# Substitutions in an antibody Fv against a DUF3081 protein

The target is a DUF3081 domain-containing protein from Pseudoteredinibacter, possibly just one domain of it. All structures here are modeled, and every effect on binding is predicted from them rather than measured.

Target sequence: MSSPQDRRRILLAAGLIQAHGHQQDGVYHLDQVQLDKGPDGYQICLHYNGVNLNLGFHHTLNSDAANRRELEAFYDRLDRIIKNYS

Starting Fv: VH: EVQLVESGGGLVKPGGSLRLSCAASGFTFSDSWMNWVRQAPGKGLEWVGRIDTKALYYPTDYAAPVKGRFTISRDDSKNTLYLQMNSLKSEDTAVYYCTTLLQNPEDLRDNYYWGQGTLVTVSS VL: QSVLTQPPSVSGAPGQRVTISCTGSSSDGAIMIVFYWYQQLPGTAPKLIIYGKNTRPSGVPDRFSASKSGPSASLAITGLQAEDEADYYCQSLLYEGNLRSVFGTGTKVTVL

Folding the sequences together gives this model.
């Protein structure tokens, strides 16, 4: 279960990646992070350094990070995007 | 050089329809999401809507005052953005601009590019 | 719904500093993710002058600066010049899984 602050952080970063990122084949790329909008164009599926971070329905957060360090590295990258592009 | 050129504006009666076009050049149109923005005479800027790319199956979003009456579409083979306006009202009178957010190739910074606008007048 | 409110007008003498506030509110849960500022001269399309924290496109003088705090932003013009007399709009992008946009109410800058 993600915190409200984690959801807000993910939405901020995803929005900036969608706005400022380079799109190739339906995927937005910004600063080594990929945002995949899925087949309907409304999904928030983030990828960074081999890790997926997905914001699902009802504010559920799913990740395949192997440990806490991988997840925190992902969030640190998102925070850098927020700092640089907001 | 990025260029956006709107056309198709004119005088139309309330309840009528009109289709605007925006011809794009100088960037990869098919990779870019696009916007329509309007400005009533002597008034401020108002976002109308956006359309994303074919790879995402052209998702659209609209401002509340136009939802259900306006439809944004695109033809990537012609590098052209469209705005179909139906059930027009006097409050739709405005200059209509197409815009897009792109990285400027010369300085590698982002910029919003705008066309010159096309005037739509809805009057009985 | 989301709104960006600006003062209707501000004025200053040549060489002075003026600021334009852009105060945001949102009732629909969308997040204002980034701000853009436009200058519009009479009879022309708007021109982007600054965005984000303080990023200017090429050719915009550094006497234009901007700041952001949460759902609010501010534009400052120092060394005010006659050619700065124009309408100024803020804009924010909003995100709740899809991009939307909102423009501020607009501010007329008058050079005295």

Numbering is sequential along each chain and follows no antibody scheme. Binder residues are labeled heavy or light.

In the starting design, the light chain covers a target helix: light I31, I33, Y95 and L99 lie along it from R8 to A19. Heavy CDR-H2 meets the neighboring strands and loops around target Q23, Y28 and Y42, while CDR-H3 reaches the end of the helix at target A19 and H20. Each variant is compared with the parent, the best design so far.

1. Heavy P59K and heavy D110V replace a proline resting on target Y42 and an aspartate hydrogen-bonded to target H20. Predicted affinity rises, and this variant becomes the parent. Both new residues touch the same partners, though valine gives up the hydrogen bond. Light Y51 joins it at H20, and light V34 leaves target S86. A less polar setting may suit the histidine ring, but this comparison cannot separate the two substitutions.

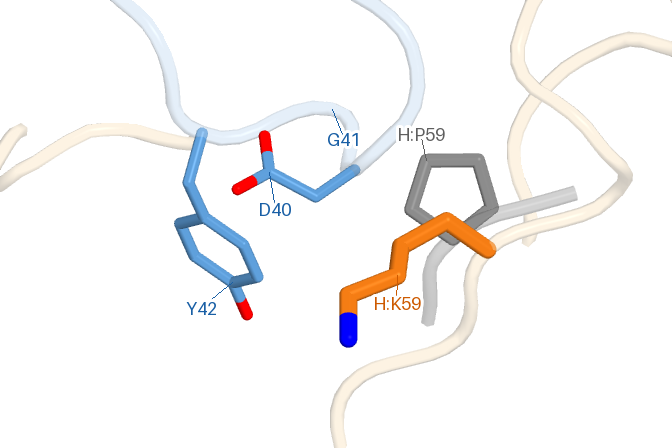
Heavy P59K near target D40, G41 and Y42, with the old side chain gray, the new one orange and target residues blue. These views use one predicted model apiece and draw its polar contacts as dashes; the text follows the consensus of the predictions, so the two can differ.

2. Heavy D52E lengthens a CDR-H2 aspartate that has no steady target contact in the current parent. The variant is predicted to be affinity-enhancing and is carried forward. Glutamate hydrogen-bonds to target Q23 and Y28, while heavy W33 gains contact with Y28 and a bond to the target Q18 backbone. The extra methylene probably brings the carboxylate within easier reach of its partners.

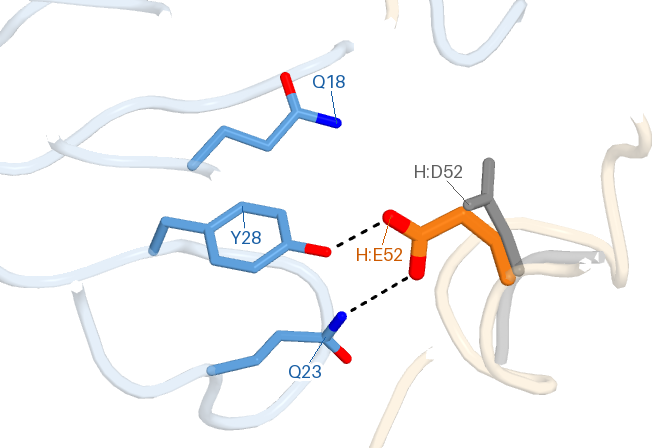
Heavy D52E with target Q18, Q23 and Y28.

3. Heavy V110E and light G97S alter the valine against target H20 and a CDR-L3 glycine whose backbone bonds to target K37. With both built in, the target is expected to find the Fv a far looser partner, so the parent stays. Glutamate bonds to H20 and serine keeps the backbone bond, but the pose shifts, and heavy W33 and Q103 lose their contacts. Either the added charge or the loss of glycine's flexibility could be responsible.

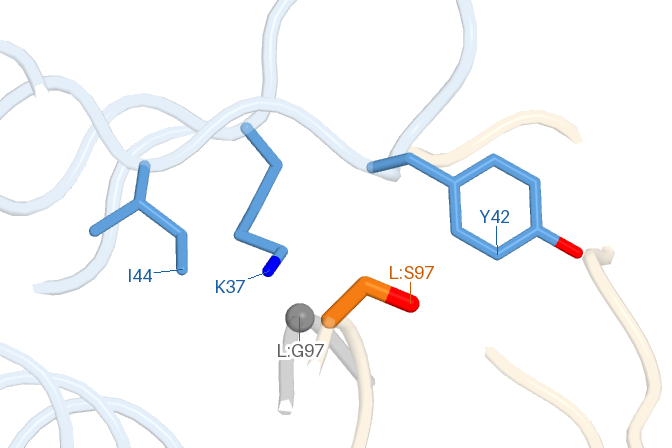
Light G97S with target K37, Y42 and I44.

4. Heavy Q103P replaces a CDR-H3 glutamine that hydrogen-bonds to the backbone of target H20. Predicted affinity stays about level, and the parent is kept. Proline only grazes target H20 and G21, suggesting that the lost bond contributes little.

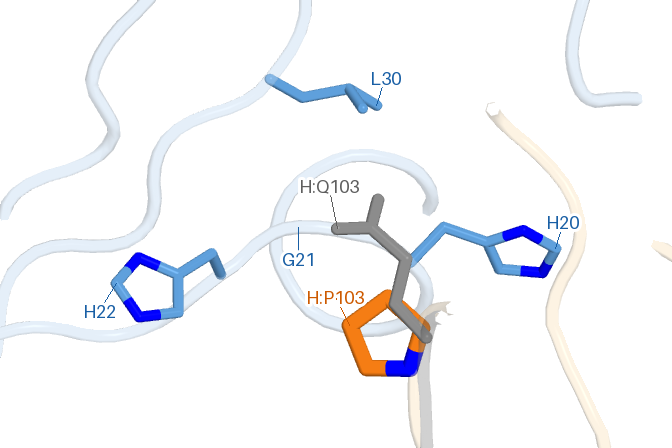
Heavy Q103P with target H20, G21 and H22.

5. Heavy W33T and light Y95L remove two aromatic residues. The tryptophan contacts target Q18 and Y28, while the tyrosine lies across target L11, A14, G15 and Q18 and bonds to Q18 and K37. The variant is predicted to be strongly affinity-lowering and is set aside. Threonine bonds to target Q23, leucine retains only L11, and heavy E52, L56 and K59 each lose a contact. The smaller side chains probably leave the surface poorly filled, though their separate shares are unclear.

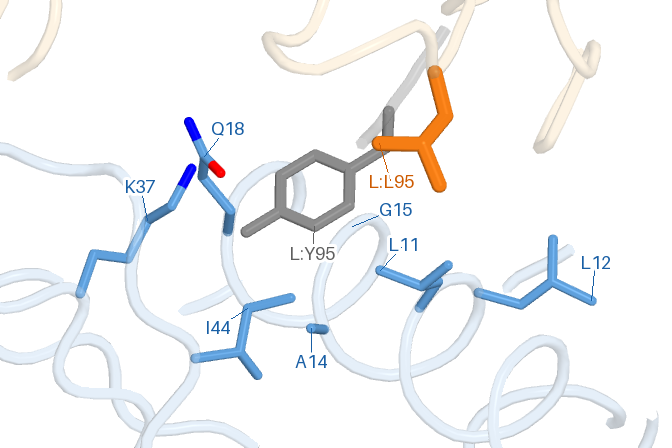
Light Y95L with target L11, A14, G15, Q18 and K37.

6. Heavy W33H changes only the CDR-H1 tryptophan that meets target Y28 and the Q18 backbone. The target is expected to find this Fv a much looser partner, and the parent stands. No reliable pose emerges, so new contacts cannot be assigned. Histidine may be too small and polar to stand in for the indole.

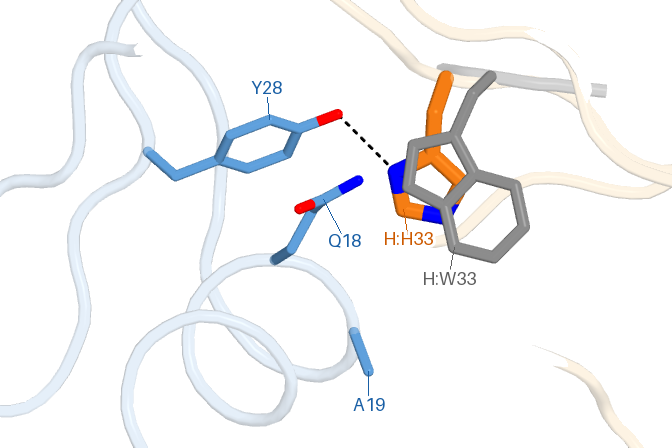
Heavy W33H with target Q18, A19 and Y28.

7. Heavy Q103S shortens the glutamine bonded to the target H20 backbone. Computed affinity remains about level with the parent, which is retained. Serine scarcely reaches target H20 and G21, while heavy L108 gains contact with target Y85. The glutamine's bond again appears dispensable.

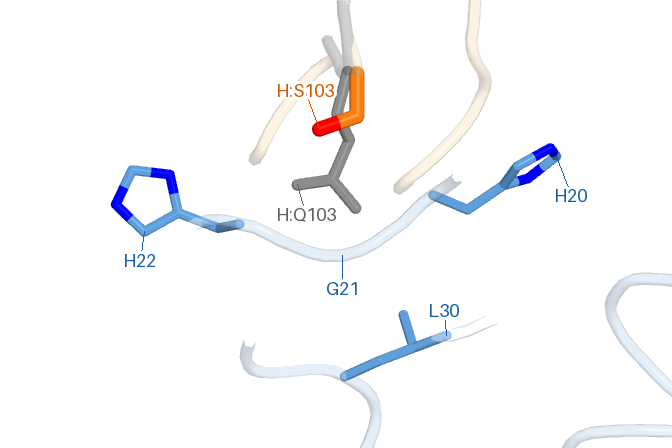
Heavy Q103S with target H20, G21 and H22.

8. Heavy Y57V removes a CDR-H2 ring that rests on target P39. The variant is predicted to be roughly affinity-preserving and is not adopted. Valine only brushes P39, so the ring's contact with this loop probably adds little.

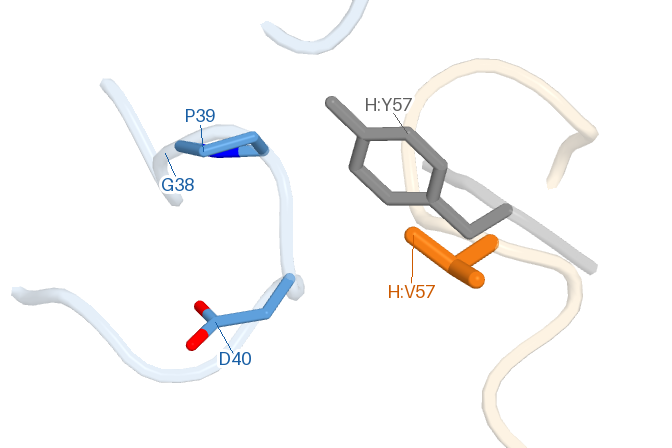
Heavy Y57V with target G38, P39 and D40.

9. Heavy L56N puts an amide in place of a leucine nestled against target G26, Y28 and K37. The modeled Fv is a looser partner, so leucine stays. Asparagine bonds to Y28 and heavy Y57 reaches target G41, but heavy W33, E52 and T53 lose interactions with target Q18 or Q23. The new hydrogen bond apparently cannot repay the lost nonpolar packing.

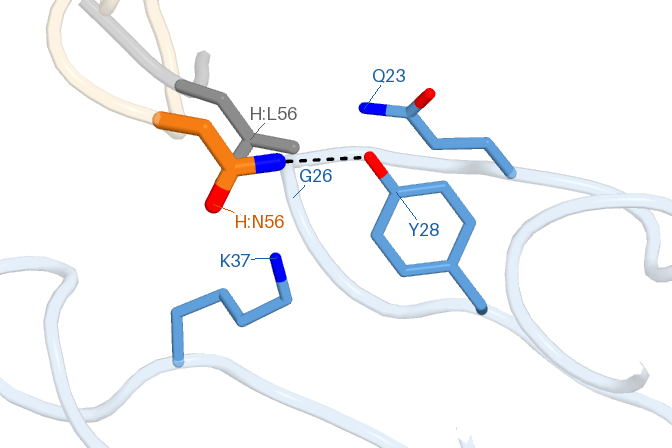
Heavy L56N with target Q23, G26, Y28 and K37.

10. Heavy L101M exchanges the CDR-H3 leucine on target A19 for a longer, unbranched residue. Predicted affinity falls, and the parent is kept. Methionine contacts target H20 instead, and bonds from heavy W33 and light K53 to the target backbone disappear. Leucine's branched shape may fit better over the small alanine.

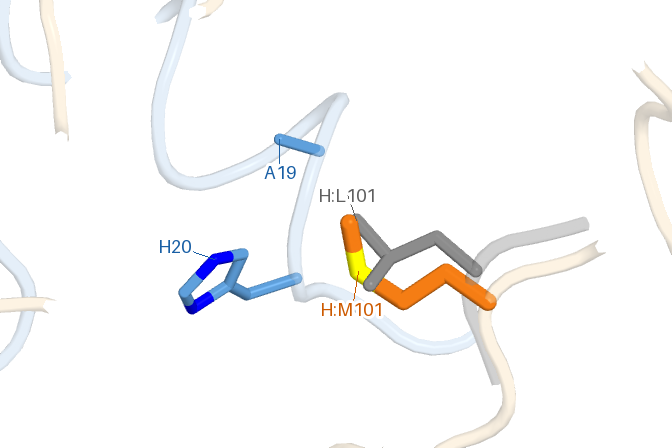
Heavy L101M with target A19 and H20.

11. Light Y95S replaces the CDR-L3 tyrosine that spans the target helix and bonds to target Q18 and K37. The variant is computed to be strongly affinity-lowering and is dropped. Its pose is too uncertain to read contacts from. Serine keeps a hydroxyl, but presumably lacks both the reach and the broad face of the ring.

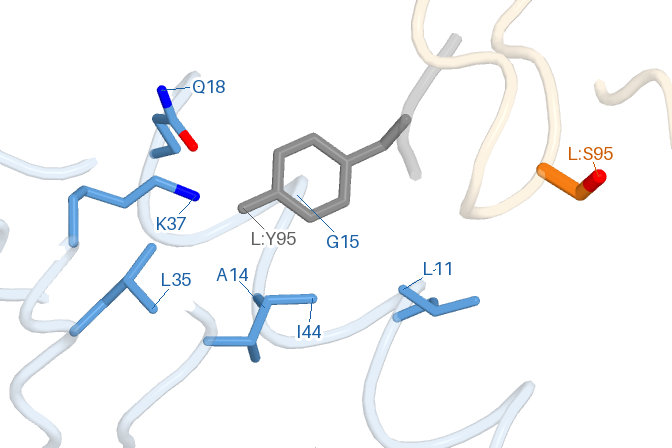
Light Y95S, laid onto the parent's pose, with target L11, A14, G15, Q18 and K37.

12. Heavy K59P returns the lysine against target Y42 to the starting proline. The target is expected to find this Fv a tighter partner, and it becomes the parent. Proline keeps the contact, the heavy T60 backbone bonds to Y42, and light N98 bonds to the target G41 backbone. Heavy W33 loses its firm contacts, and heavy E52 its bond to target Q23. Proline may hold the adjacent backbone in a useful shape, which suggests that the gain in variant 1 comes from heavy D110V.

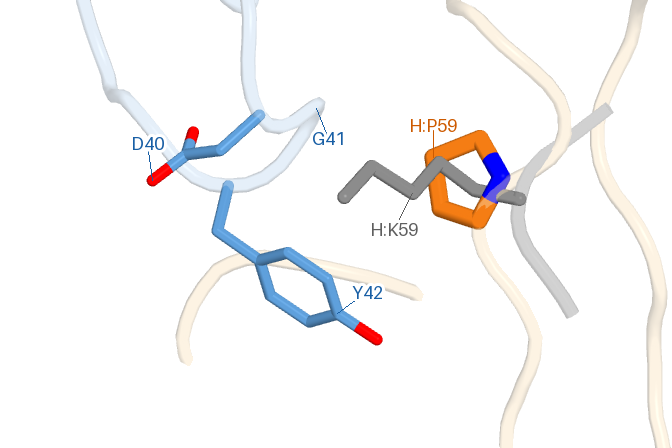
Heavy K59P with target D40, G41 and Y42.

13. Heavy Q103L puts a nonpolar residue in place of the glutamine bonded to the target H20 backbone. Predicted affinity falls relative to the new parent, which stays. Leucine settles on target H22 and heavy A55 meets target D25, but heavy T60 loses target Y42 and light Y95 loses target I44. Since proline and serine give up the same bond with little effect on the previous parent, the cost may come from leucine's bulk nudging the interface.

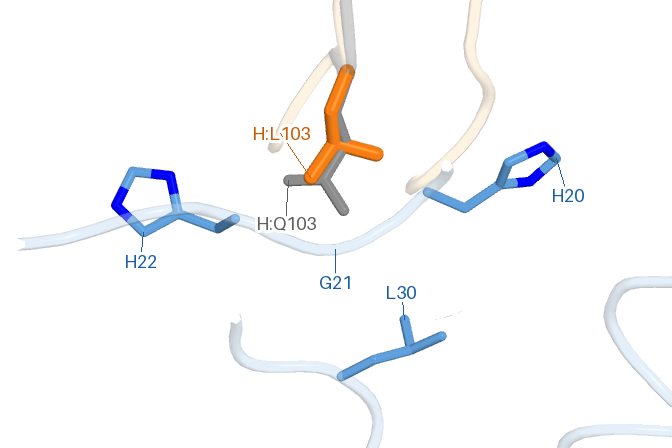
Heavy Q103L with target H20, G21 and H22.

14. Heavy L101F places an aromatic ring where leucine meets target A19. The variant is predicted to be strongly affinity-lowering and is discarded. Phenylalanine hardly contacts A19, and the bonds from heavy T60 to target Y42 and from light K53 to target K83 are lost. Taken with methionine, this suggests that the site needs a particular shape as well as hydrophobicity.

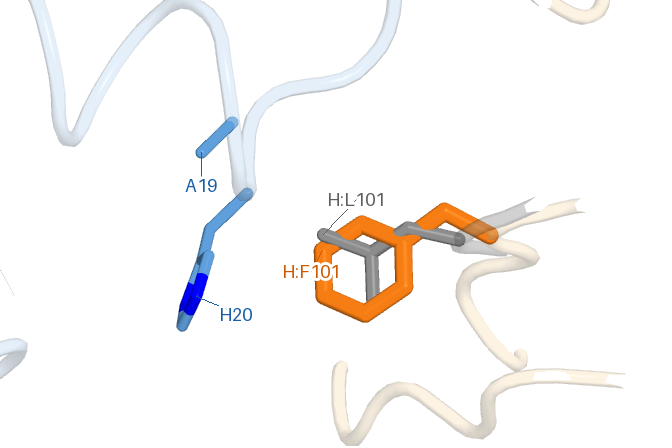
Heavy L101F with target A19 and H20.

15. Heavy A55H enlarges a CDR-H2 alanine that only skims target Q23, D25 and G26. The Fv is modeled as a looser partner, so alanine is kept. Histidine lies against D25 and G26, but heavy T60 loses target Y42 and light Y95 loses target I44. Making room for the ring may disturb more useful contacts elsewhere.

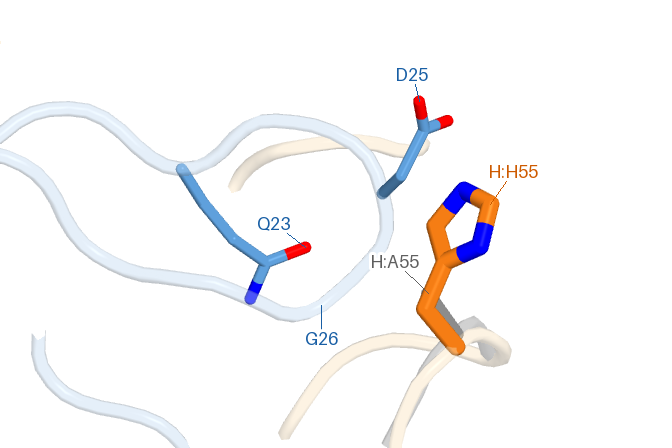
Heavy A55H with target Q23, D25 and G26.

16. Heavy W33V shrinks the tryptophan, which in this parent makes only glancing contact with target Q18, A19 and Y28. Predicted affinity falls sharply, and the parent stands. The variant has no dependable pose, and such light contacts do not explain so large a loss. The indole may support the surrounding binding loops.

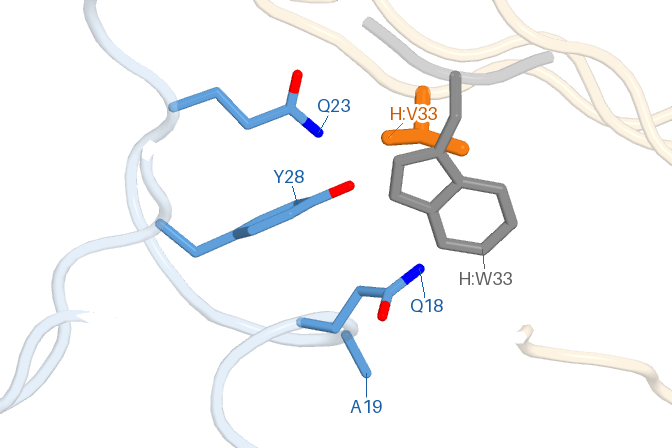
Heavy W33V with target Q18, A19, Q23 and Y28.

17. Heavy V110S and light V34P replace two valines, the first against target H20 and the second against target L16 and S86. The target is expected to find this Fv a far looser partner, and neither substitution is kept. The variant cannot be placed reliably on the target. Serine may sacrifice nonpolar contact and proline may distort CDR-L1, but their effects cannot be separated.

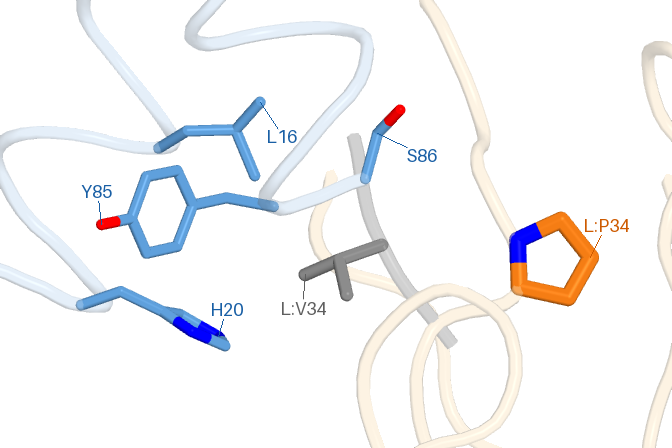
Light V34P, laid onto the parent's pose, with target L16, H20, Y85 and S86.

The best design is variant 12, which differs from the start by heavy D52E and heavy D110V. It is predicted to bind far better than the starting Fv, and its interface is modeled with confidence.

Final Fv: VH: EVQLVESGGGLVKPGGSLRLSCAASGFTFSDSWMNWVRQAPGKGLEWVGRIETKALYYPTDYAAPVKGRFTISRDDSKNTLYLQMNSLKSEDTAVYYCTTLLQNPEDLRVNYYWGQGTLVTVSS VL: QSVLTQPPSVSGAPGQRVTISCTGSSSDGAIMIVFYWYQQLPGTAPKLIIYGKNTRPSGVPDRFSASKSGPSASLAITGLQAEDEADYYCQSLLYEGNLRSVFGTGTKVTVL

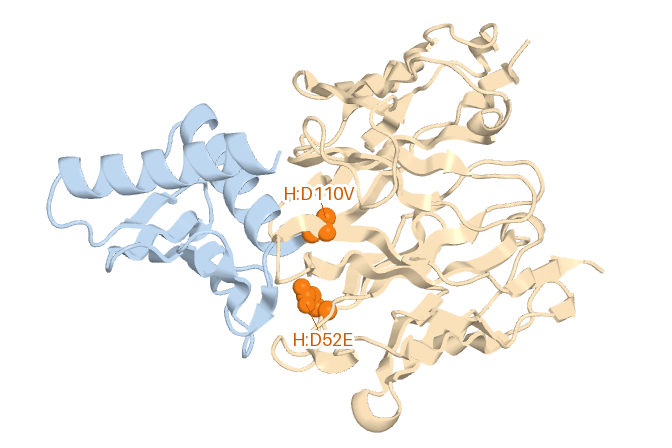
The final complex, with the target pale blue, the binder pale orange and the side chains of heavy E52 and V110 as orange spheres.

Against this target, the predictions favor nonpolar cover along the helix. Light Y95 supplies a ring over target A14 and G15 and bonds to Q18 and K37, accompanied by light I31, I33, V34 and L99. At the end of the helix, they favor leucine at heavy 101 against target A19 and, apparently, a compact nonpolar valine at heavy 110 against target H20. Around target Y28 they favor the reach of glutamate at heavy 52, nonpolar leucine at heavy 56 and a full-sized tryptophan at heavy 33. Beside target Y42, proline is preferred to lysine at heavy 59.

There is some freedom at heavy 57, which tolerates valine, and at heavy 103, which tolerates serine or proline. The predictions argue against shrinking heavy W33 or light Y95, reshaping heavy L101, making heavy L56 polar, or placing histidine at heavy 55 or leucine at heavy 103. Several of these substitutions gain a local contact while losing others, so each is best judged across the whole interface.